Reshaping a nanobody against an alpha/beta hydrolase

The starting design was a 126-residue nanobody that lay with its long CDR3 loop stretched along a strand of its target, an alpha/beta hydrolase from Actinomycetes. Every structure and every verdict on binding here was computed, not measured.

Target sequence: MRAARSQVSRFTRVCAYDRPDVRVTGADVSTPRPQPHTVDLDVNDLDAMLTSLGEQKPYVIVAHSYGGLIATLYARTHPQDVAGLVMVDAVTERMTDVASPGAVKNWDASNAQTSPESREGVRLLDAFDKIEAAAPPRAVPAVVLSADKPWRVDLLPPEAKKGEQVTFDDWLESQQRLSEALGAREHITNTDSGHDIYLYQPRMVVDAIRDVVRASS

Starting nanobody: QVQLQESGGGLVAAGGSLRLSCAASGNISNILITGWYRQAPGKERELVASILFNGDTDYADSVKGRFTISRDNAKNTVYLAMASLKPEDTAVYYCAAAKLYTFGSGPQVLVLTFYWGQGTQVTVSS

This is the structural model for those sequences.
Amino acid sequence: MRAARSQVSRFTRVCAYDRPDVRVTGADVSTPRPQPHTVDLDVNDLDAMLTSLGEQKPYVIVAHSYGGLIATLYARTHPQDVAGLVMVDAVTERMTDVASPGAVKNWDASNAQTSPESREGVRLLDAFDKIEAAAPPRAVPAVVLSADKPWRVDLLPPEAKKGEQVTFDDWLESQQRLSEALGAREHITNTDSGHDIYLYQPRMVVDAIRDVVRASS
Amino acid sequence: QVQLQESGGGLVAAGGSLRLSCAASGNISNILITGWYRQAPGKERELVASILFNGDTDYADSVKGRFTISRDNAKNTVYLAMASLKPEDTAVYYCAAAKLYTFGSGPQVLVLTFYWGQGTQVTVSS
């Protein structure tokens, strides 16, 4: 697919991870955990990686999508290790304040059927429970970026539209609640982006990182 | 993992110029941001200038038009050219670098770790 490759920016290559020369994470340096994965085990793996590398604390953490739950729990269980947060269209437990219990349950069930390679075994309700059980995080500089292009509901089969569903409006409200919970310095909502904001607007993500780095020092 | 060595500080008269150097060594792959910070006596440390991996720069308002940050990739060195120096520029200047790590099989979590040099004194006399 020539067009997809030509659209990759320098920042997208950094964010895309699967660069062959990155030796900190991925298959070359990490031992795969047996499935299923849970958010607390992902946090333990993150901490183990950083400990084994001997890196100086504290860190700025940038999280996308599911990575938002990893970052949130990490910040709550390792509060002195986090200097700042950049949340890029991140999944948040704040959805439980926004959508009906039925919609959240259906979202959790749908997410559990995701491809084994990327999301196998992760249960959103389990992750939300673990985050809520953890201590509140230390206040740190944060920026939240949120997609303004909705997912394509019109492409879903009629069965996937039955019952209570999390809507894009629910998603946007959850992003506002995340921003408020973090006391974010900025919540950028006019991103001209779908879920993978770093592909549409890589400079916007880099600028958010720079702002948080500046504020956290 | 990353060592930063500053040089080029000293005493200079107001209106004068200095160039600070920050040489990076060790495991310097994936440095996303390198920057200069300063701390004057009794004040909080503040960002002066930064340069991103792609060459983009940023400056504090107080130094715009007087200071220039640049990078020599062959020497793994970042410079701060300071011109039209004022007594209020007197501070210890620190080089800092933010190194990027990825966690997971996709771009779900990135971690920035910070490295600091020992600092170099800049004193601007009236």

Numbering runs sequentially along each chain, not by an antibody scheme. In CDR3, Q108, L110 and L112 made backbone hydrogen bonds with target H64, V62 and V60, while F103, V109 and V111 leaned on nearby helices. In CDR2, D56 and D58 formed salt bridges with target R203 and R214. Each candidate was built on the incumbent, the best design so far, and compared with it.

The first candidate was I33Q+N54Y. In CDR1, I33 rested on target V213, while N54 in CDR2 grazed target R203. Predicted binding hardly changed, and the starting design stayed. Y54 lay against target R203 and V206 and hydrogen-bonded to D207, but Q33 only skimmed V213 in a shifted pose, so gain and loss may have cancelled.

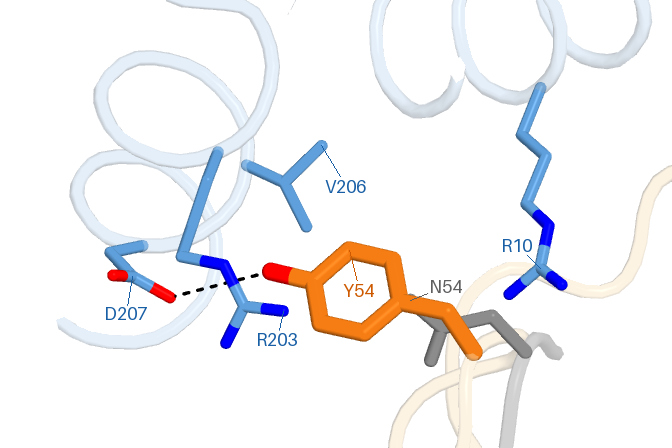
N54Y near target R203, V206 and D207, with the old side chain gray, the new one orange and target residues blue. These views use one predicted model apiece and draw its polar contacts as dashes; the discussion ignores those that don't recur across predictions.

N30W+I33F enlarged two CDR1 residues, one brushing target R19 and the other resting on target V213. This candidate was expected to be a weaker binder. W30 still only brushed R19 and F33 stayed on V213, so the rings perhaps added bulk without finding new partners.

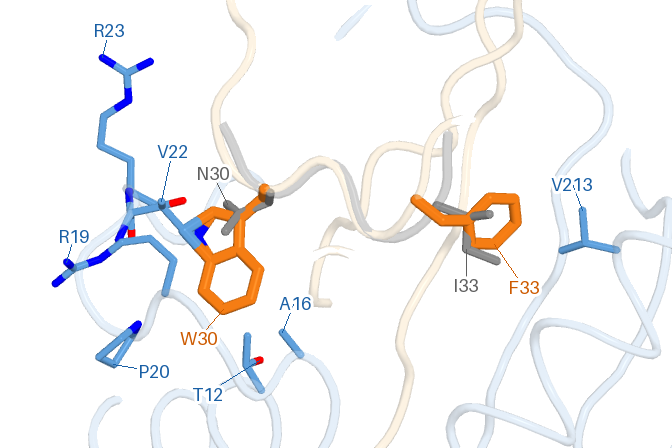
N30W and I33F with target R19 and V213.

Y101H+T113V replaced two CDR3 residues that hydrogen-bonded to target E55. Y101 also touched target L53, and T113 target Y59. The modelled interface improved, making this the incumbent. The pose shifted and both hydrogen bonds disappeared, leaving H101 on L53 and V113 against E55 and Y59. Valine suits an extended backbone and an aromatic neighbor, which may have helped, though neither substitution was tested alone.

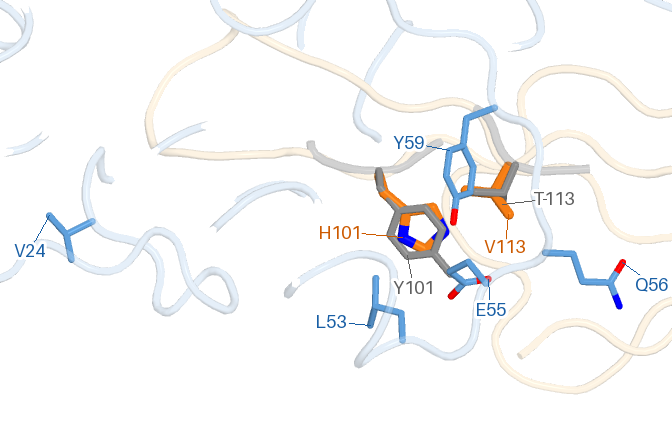
Y101H and T113V beside target L53, E55 and Y59.

Next came T102P+Q108L in CDR3. T102 grazed target M49, and Q108 hydrogen-bonded to target E117 as well as to the H64 backbone. The prediction stayed about level, so the pair was not adopted. L108 kept the backbone bond and nestled against target Y66, G67, I70, R119 and E120, possibly trading a polar contact for packing of similar worth.

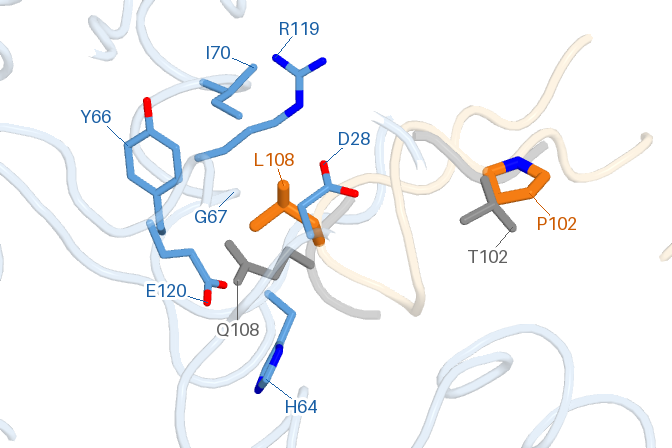
Q108L and T102P with target H64, Y66, I70 and R119.

A98G+T102P+Q108L repeated that pair and also trimmed A98, a CDR3 residue with no lasting target contact. The combination was predicted to strengthen binding, and all three substitutions entered the incumbent. L108 again lay on target Y66, G67, I70 and R119, while the shifted pose brought binder V113 and Y115 onto target Q56. Only A98G separated this candidate from the previous one, yet G98 had no steady contact either. Glycine's flexibility may have let this version of the loop settle better.

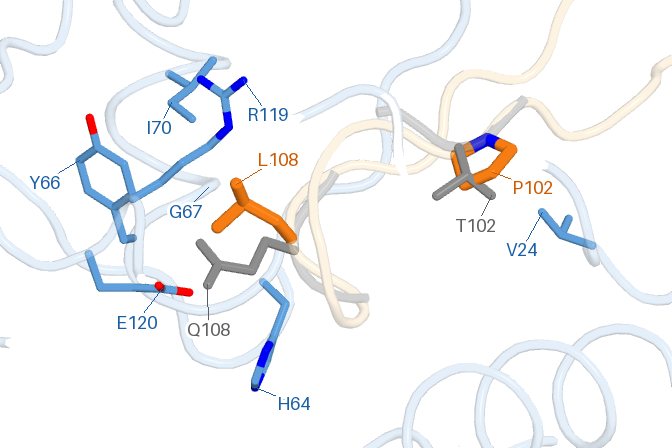
Q108L and T102P near target Y66, G67, I70 and R119.

S29D+S105R put charges on CDR1 and CDR3 serines that had no regular partner. Expected binding was much the same, and the incumbent held. D29 only brushed target R10, and R105 skimmed target Y17, V29 and S30, probably too lightly to matter.

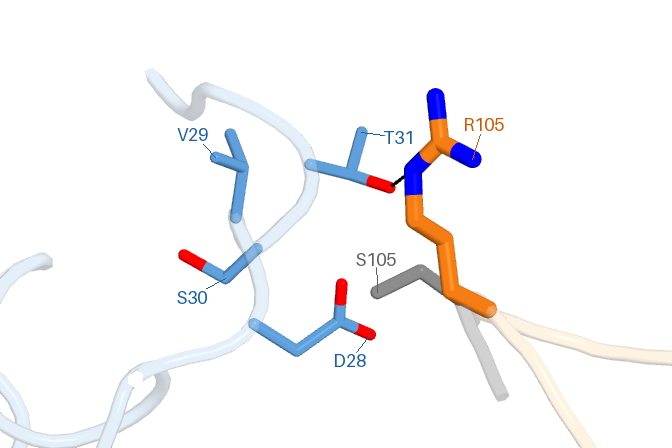
S105R beside target D28, V29 and S30.

In F103M+Y115T, two CDR3 rings were removed: F103 lay across target D45, L46, M49 and R119, and Y115 on target Q56. The modelled interface neither gained nor lost appreciably. M103 found target D42, L46 and I70, and T115 hydrogen-bonded to target E55. Methionine seemed a workable nonpolar stand-in, but neither substitution was kept.

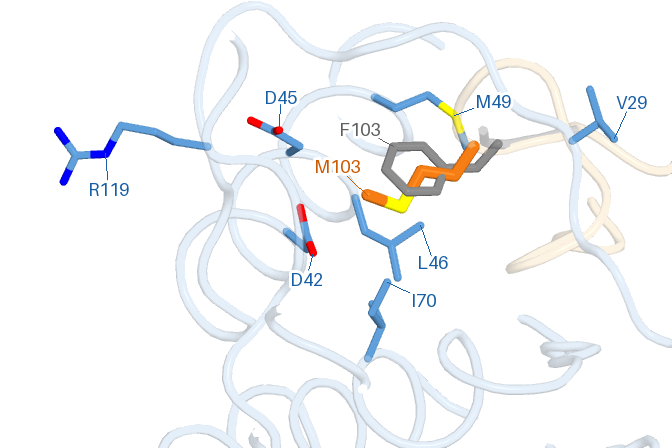
F103M among target D42, L46, M49 and I70.

F53V+P102Y changed a CDR2 ring resting on target V206 and a CDR3 proline in light contact with target V29 and M49. The modelled interface deteriorated. Y102 reached target T12, while V53 left V206 and merely grazed target C15, A16 and Y17. Lost nonpolar packing or a less constrained loop could have been responsible.

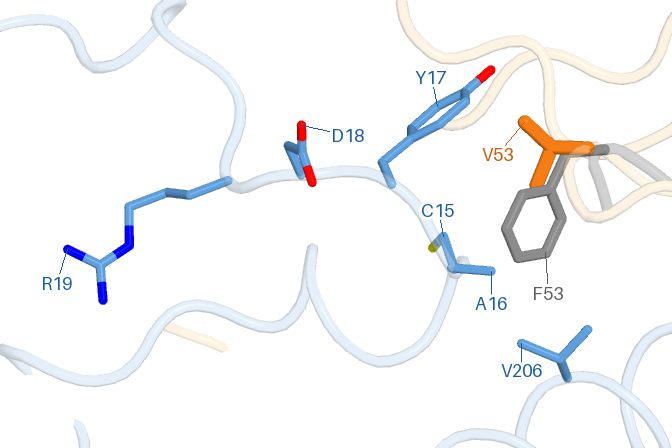
F53V with target C15, Y17 and V206.

L32P+F53Y altered CDR1 and CDR2 residues that sat on one target helix, at I209 and V206 respectively. Weaker binding was predicted. In a shifted pose, Y53 kept V206 and added target Y17, but P32 gave up I209 for a faint touch on target C15. Binder D56 also came close to the like-charged target D207, so repulsion may have compounded the lost leucine contact.

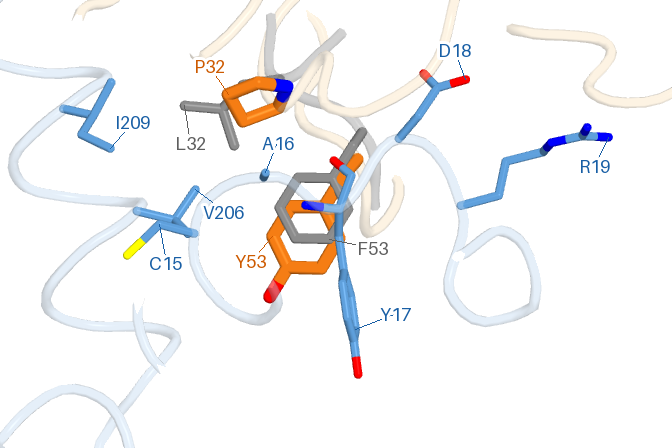
F53Y and L32P near target Y17, V206 and I209.

N30S+F103E paired a CDR1 position lacking steady contacts with the ring that covered target D45, L46, M49 and R119. The result was expected to be a far weaker binder. S30 remained unengaged and E103 retained only L46 and M49, while binder P107 slipped off target Y198. Since methionine had been tolerated at 103, the likely problem was a negative charge against nonpolar residues and near the acidic D45.

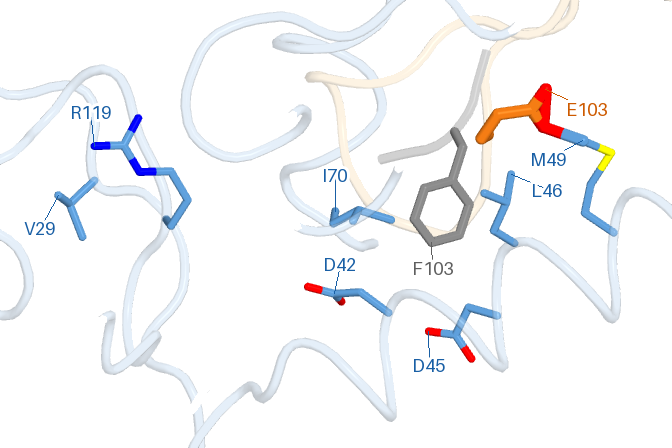
F103E among target D45, L46, M49 and R119.

L52M+H101Y+L108N spanned CDR2 and CDR3. L52 touched target V206 and R210, H101 target L53, and L108 the patch around target Y66 and I70. Predicted binding was essentially unchanged, as was the incumbent. M52 kept R210 and Y101 kept L53. N108 lost the leucine's packing but added a hydrogen bond to the target H64 backbone, which may have compensated, along with a new salt bridge from binder D56 to target R210.

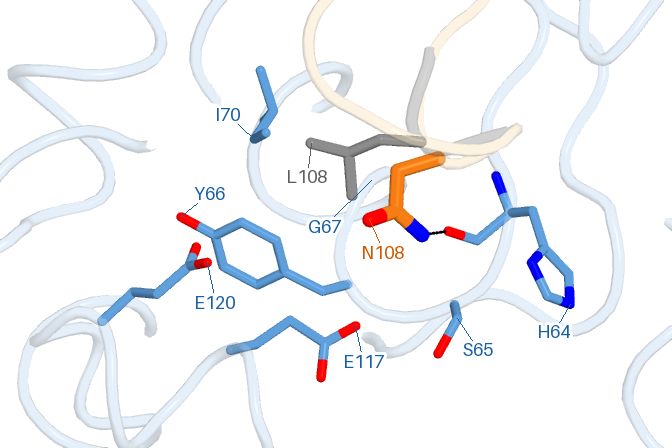
L108N beside target H64, Y66 and I70.

L108Q+L112Q made both ends of the paired CDR3 strand polar. L108 lay on the target's Y66 patch and L112 on target V60. The modelled interface deteriorated sharply. Both backbone bonds survived a shift in pose, and Q112 still touched V60, but Q108 lost the side-chain packing. Polar residues had been acceptable at 108, so suspicion fell mainly on placing an amide against the nonpolar V60.

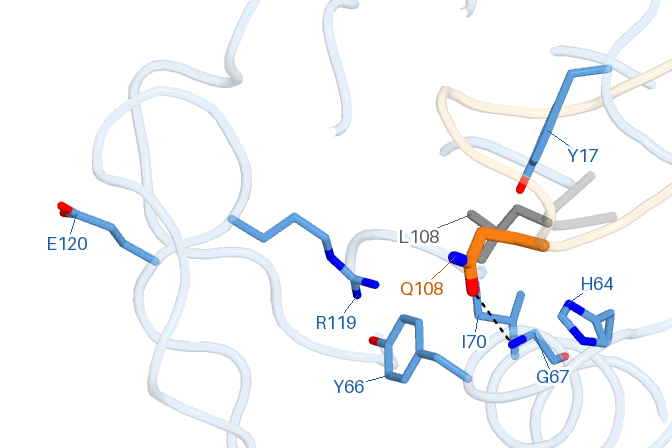
L108Q with target H64, Y66, I70 and R119.

I33M+D58K+V109F involved all three loops. I33 now only brushed target R210 and V213, D58 paired with target R214, and V109 fitted against target G67 and I70. Together they were predicted to weaken binding greatly. M33 settled on V213, K58 faced R214 with a like charge, and F109 spread onto target L46, I61, A63 and A71. The pose moved, and binder L47, L52 and D56 lost contacts on the helix carrying R214. Charge repulsion and crowding by the ring were both plausible causes.

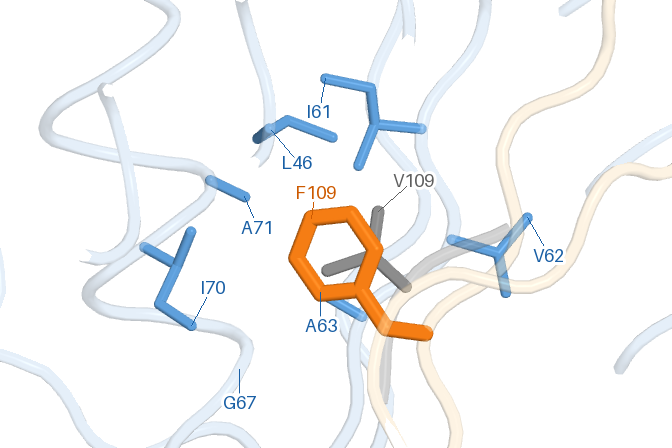
V109F among target L46, I61, G67 and I70.

G104K+F114Y changed a CDR3 glycine that skimmed target V29 and R119 and a ring that rested on target V213. A much weaker binder was expected. K104 formed a salt bridge with target D42, but Y114 scarcely reached V213, and the shifted pose pulled binder L47 and L52 off target R214 and V206. The loop may have needed glycine's freedom, or the added hydroxyl may have suited a nonpolar spot poorly.

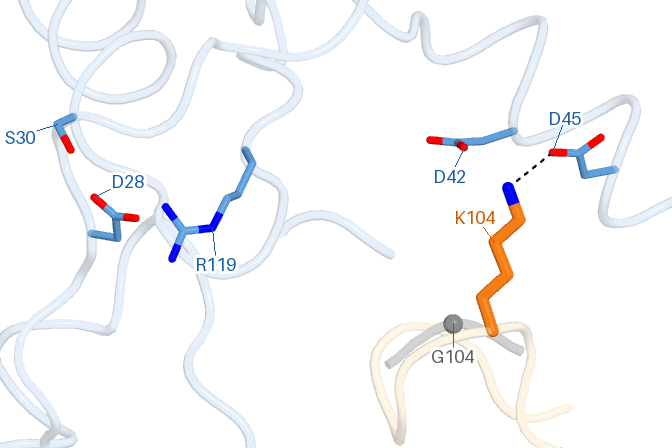
G104K near target D42, D45 and R119.

In S29D+H101V+L108Q, the serine had no steady partner, H101 touched target L53, and L108 covered the target's Y66 patch. The computed result was roughly a tie, leaving the incumbent in place. D29 stayed free, V101 moved to target M49, and Q108 kept just its backbone bond, while binder S105 gained a hydrogen bond to target R119. This tolerance of glutamine at 108 strengthened the case against L112Q in the earlier pair.

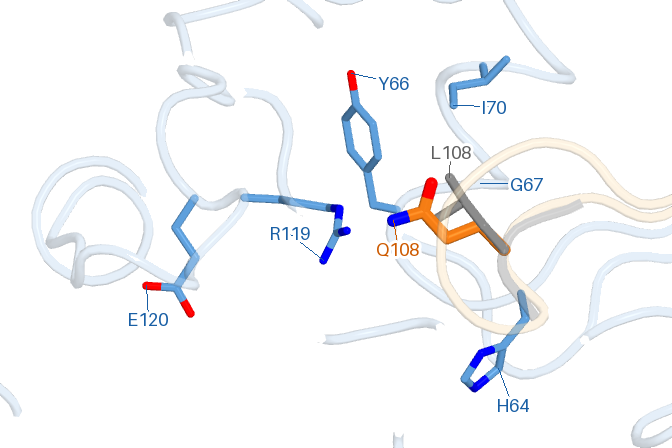
L108Q beside target H64, Y66, G67 and I70.

I31V+L108Y+L112Y shortened an unengaged CDR1 residue and replaced the leucines on the target's Y66 patch and V60. Predicted binding fell steeply. Y108 touched target S65, Y66 and G67, and Y112 reached beyond V60 to target I209 and V213. Meanwhile binder L32, L47 and L52 lost contacts along that helix, suggesting that the larger rings won their contacts by displacing the rest of the nanobody.

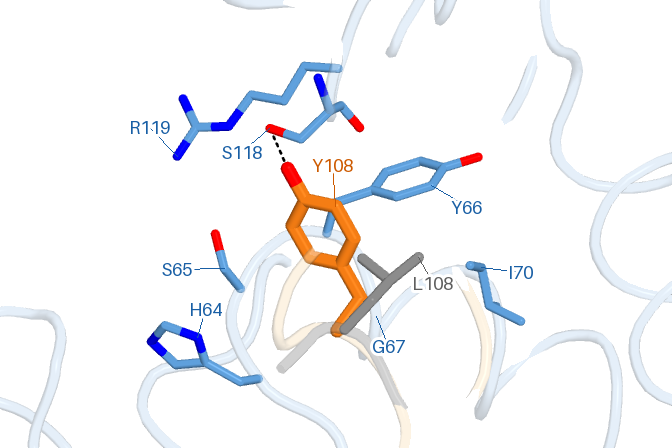
L108Y with target H64, S65, Y66 and G67.

D56E+P107W lengthened the CDR2 acid paired with target R203 and replaced the CDR3 proline on target Y198. The pair was predicted to weaken binding. E56 bridged to target R203 and R210 but approached the acidic D207, while W107 kept Y198 and added target C15. These contacts did not clearly explain the decline, though losing proline's rigidity might have contributed.

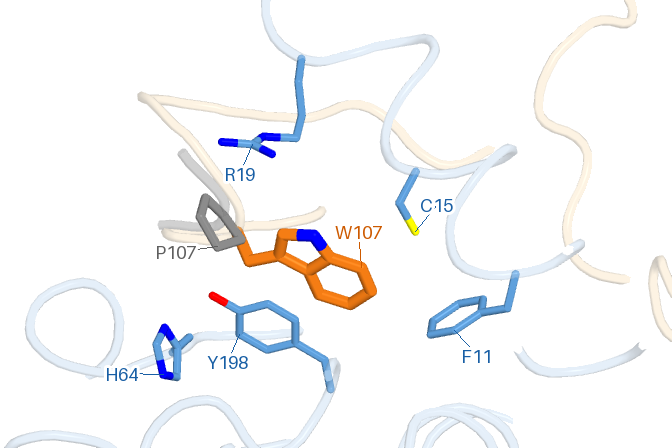
P107W near target C15, H64 and Y198.

The best design overall carried A98G+Y101H+T102P+Q108L+T113V, all in CDR3. Its interface was modelled with confidence, and it was expected to be a far stronger binder than the start.

Final nanobody: QVQLQESGGGLVAAGGSLRLSCAASGNISNILITGWYRQAPGKERELVASILFNGDTDYADSVKGRFTISRDNAKNTVYLAMASLKPEDTAVYYCAAGKLHPFGSGPLVLVLVFYWGQGTQVTVSS

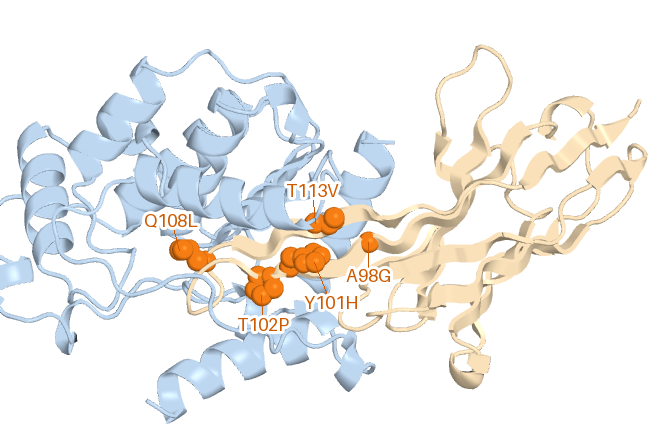
The final complex, with the target pale blue, the binder pale orange and side chains that differ from the start as orange spheres.

The predictions favored a binder that paired its backbone at 108, 110 and 112 with target H64, V62 and V60, using modest nonpolar side chains: valine at 109, 111 and 113, and leucine at 112. Binder position 108 accepted leucine, asparagine or glutamine, and 101 was also permissive. Position 103 suited phenylalanine or methionine against target L46, and the favored loop had glycine at 98 and 104 and proline at 102 and 107. Along the target helix from R203 to R214, the models preferred nonpolar binder residues at 32, 52, 53 and 114, with aspartates at 56 and 58 facing the arginines.

The things to avoid, all inferred from combined substitutions, were a charge at binder 103 or 104, a positive residue at 58, a polar side chain at 112 or 114, and large rings at 109 or 112. Extra local contacts did not improve predicted binding when the nanobody lost much of its hold on that helix.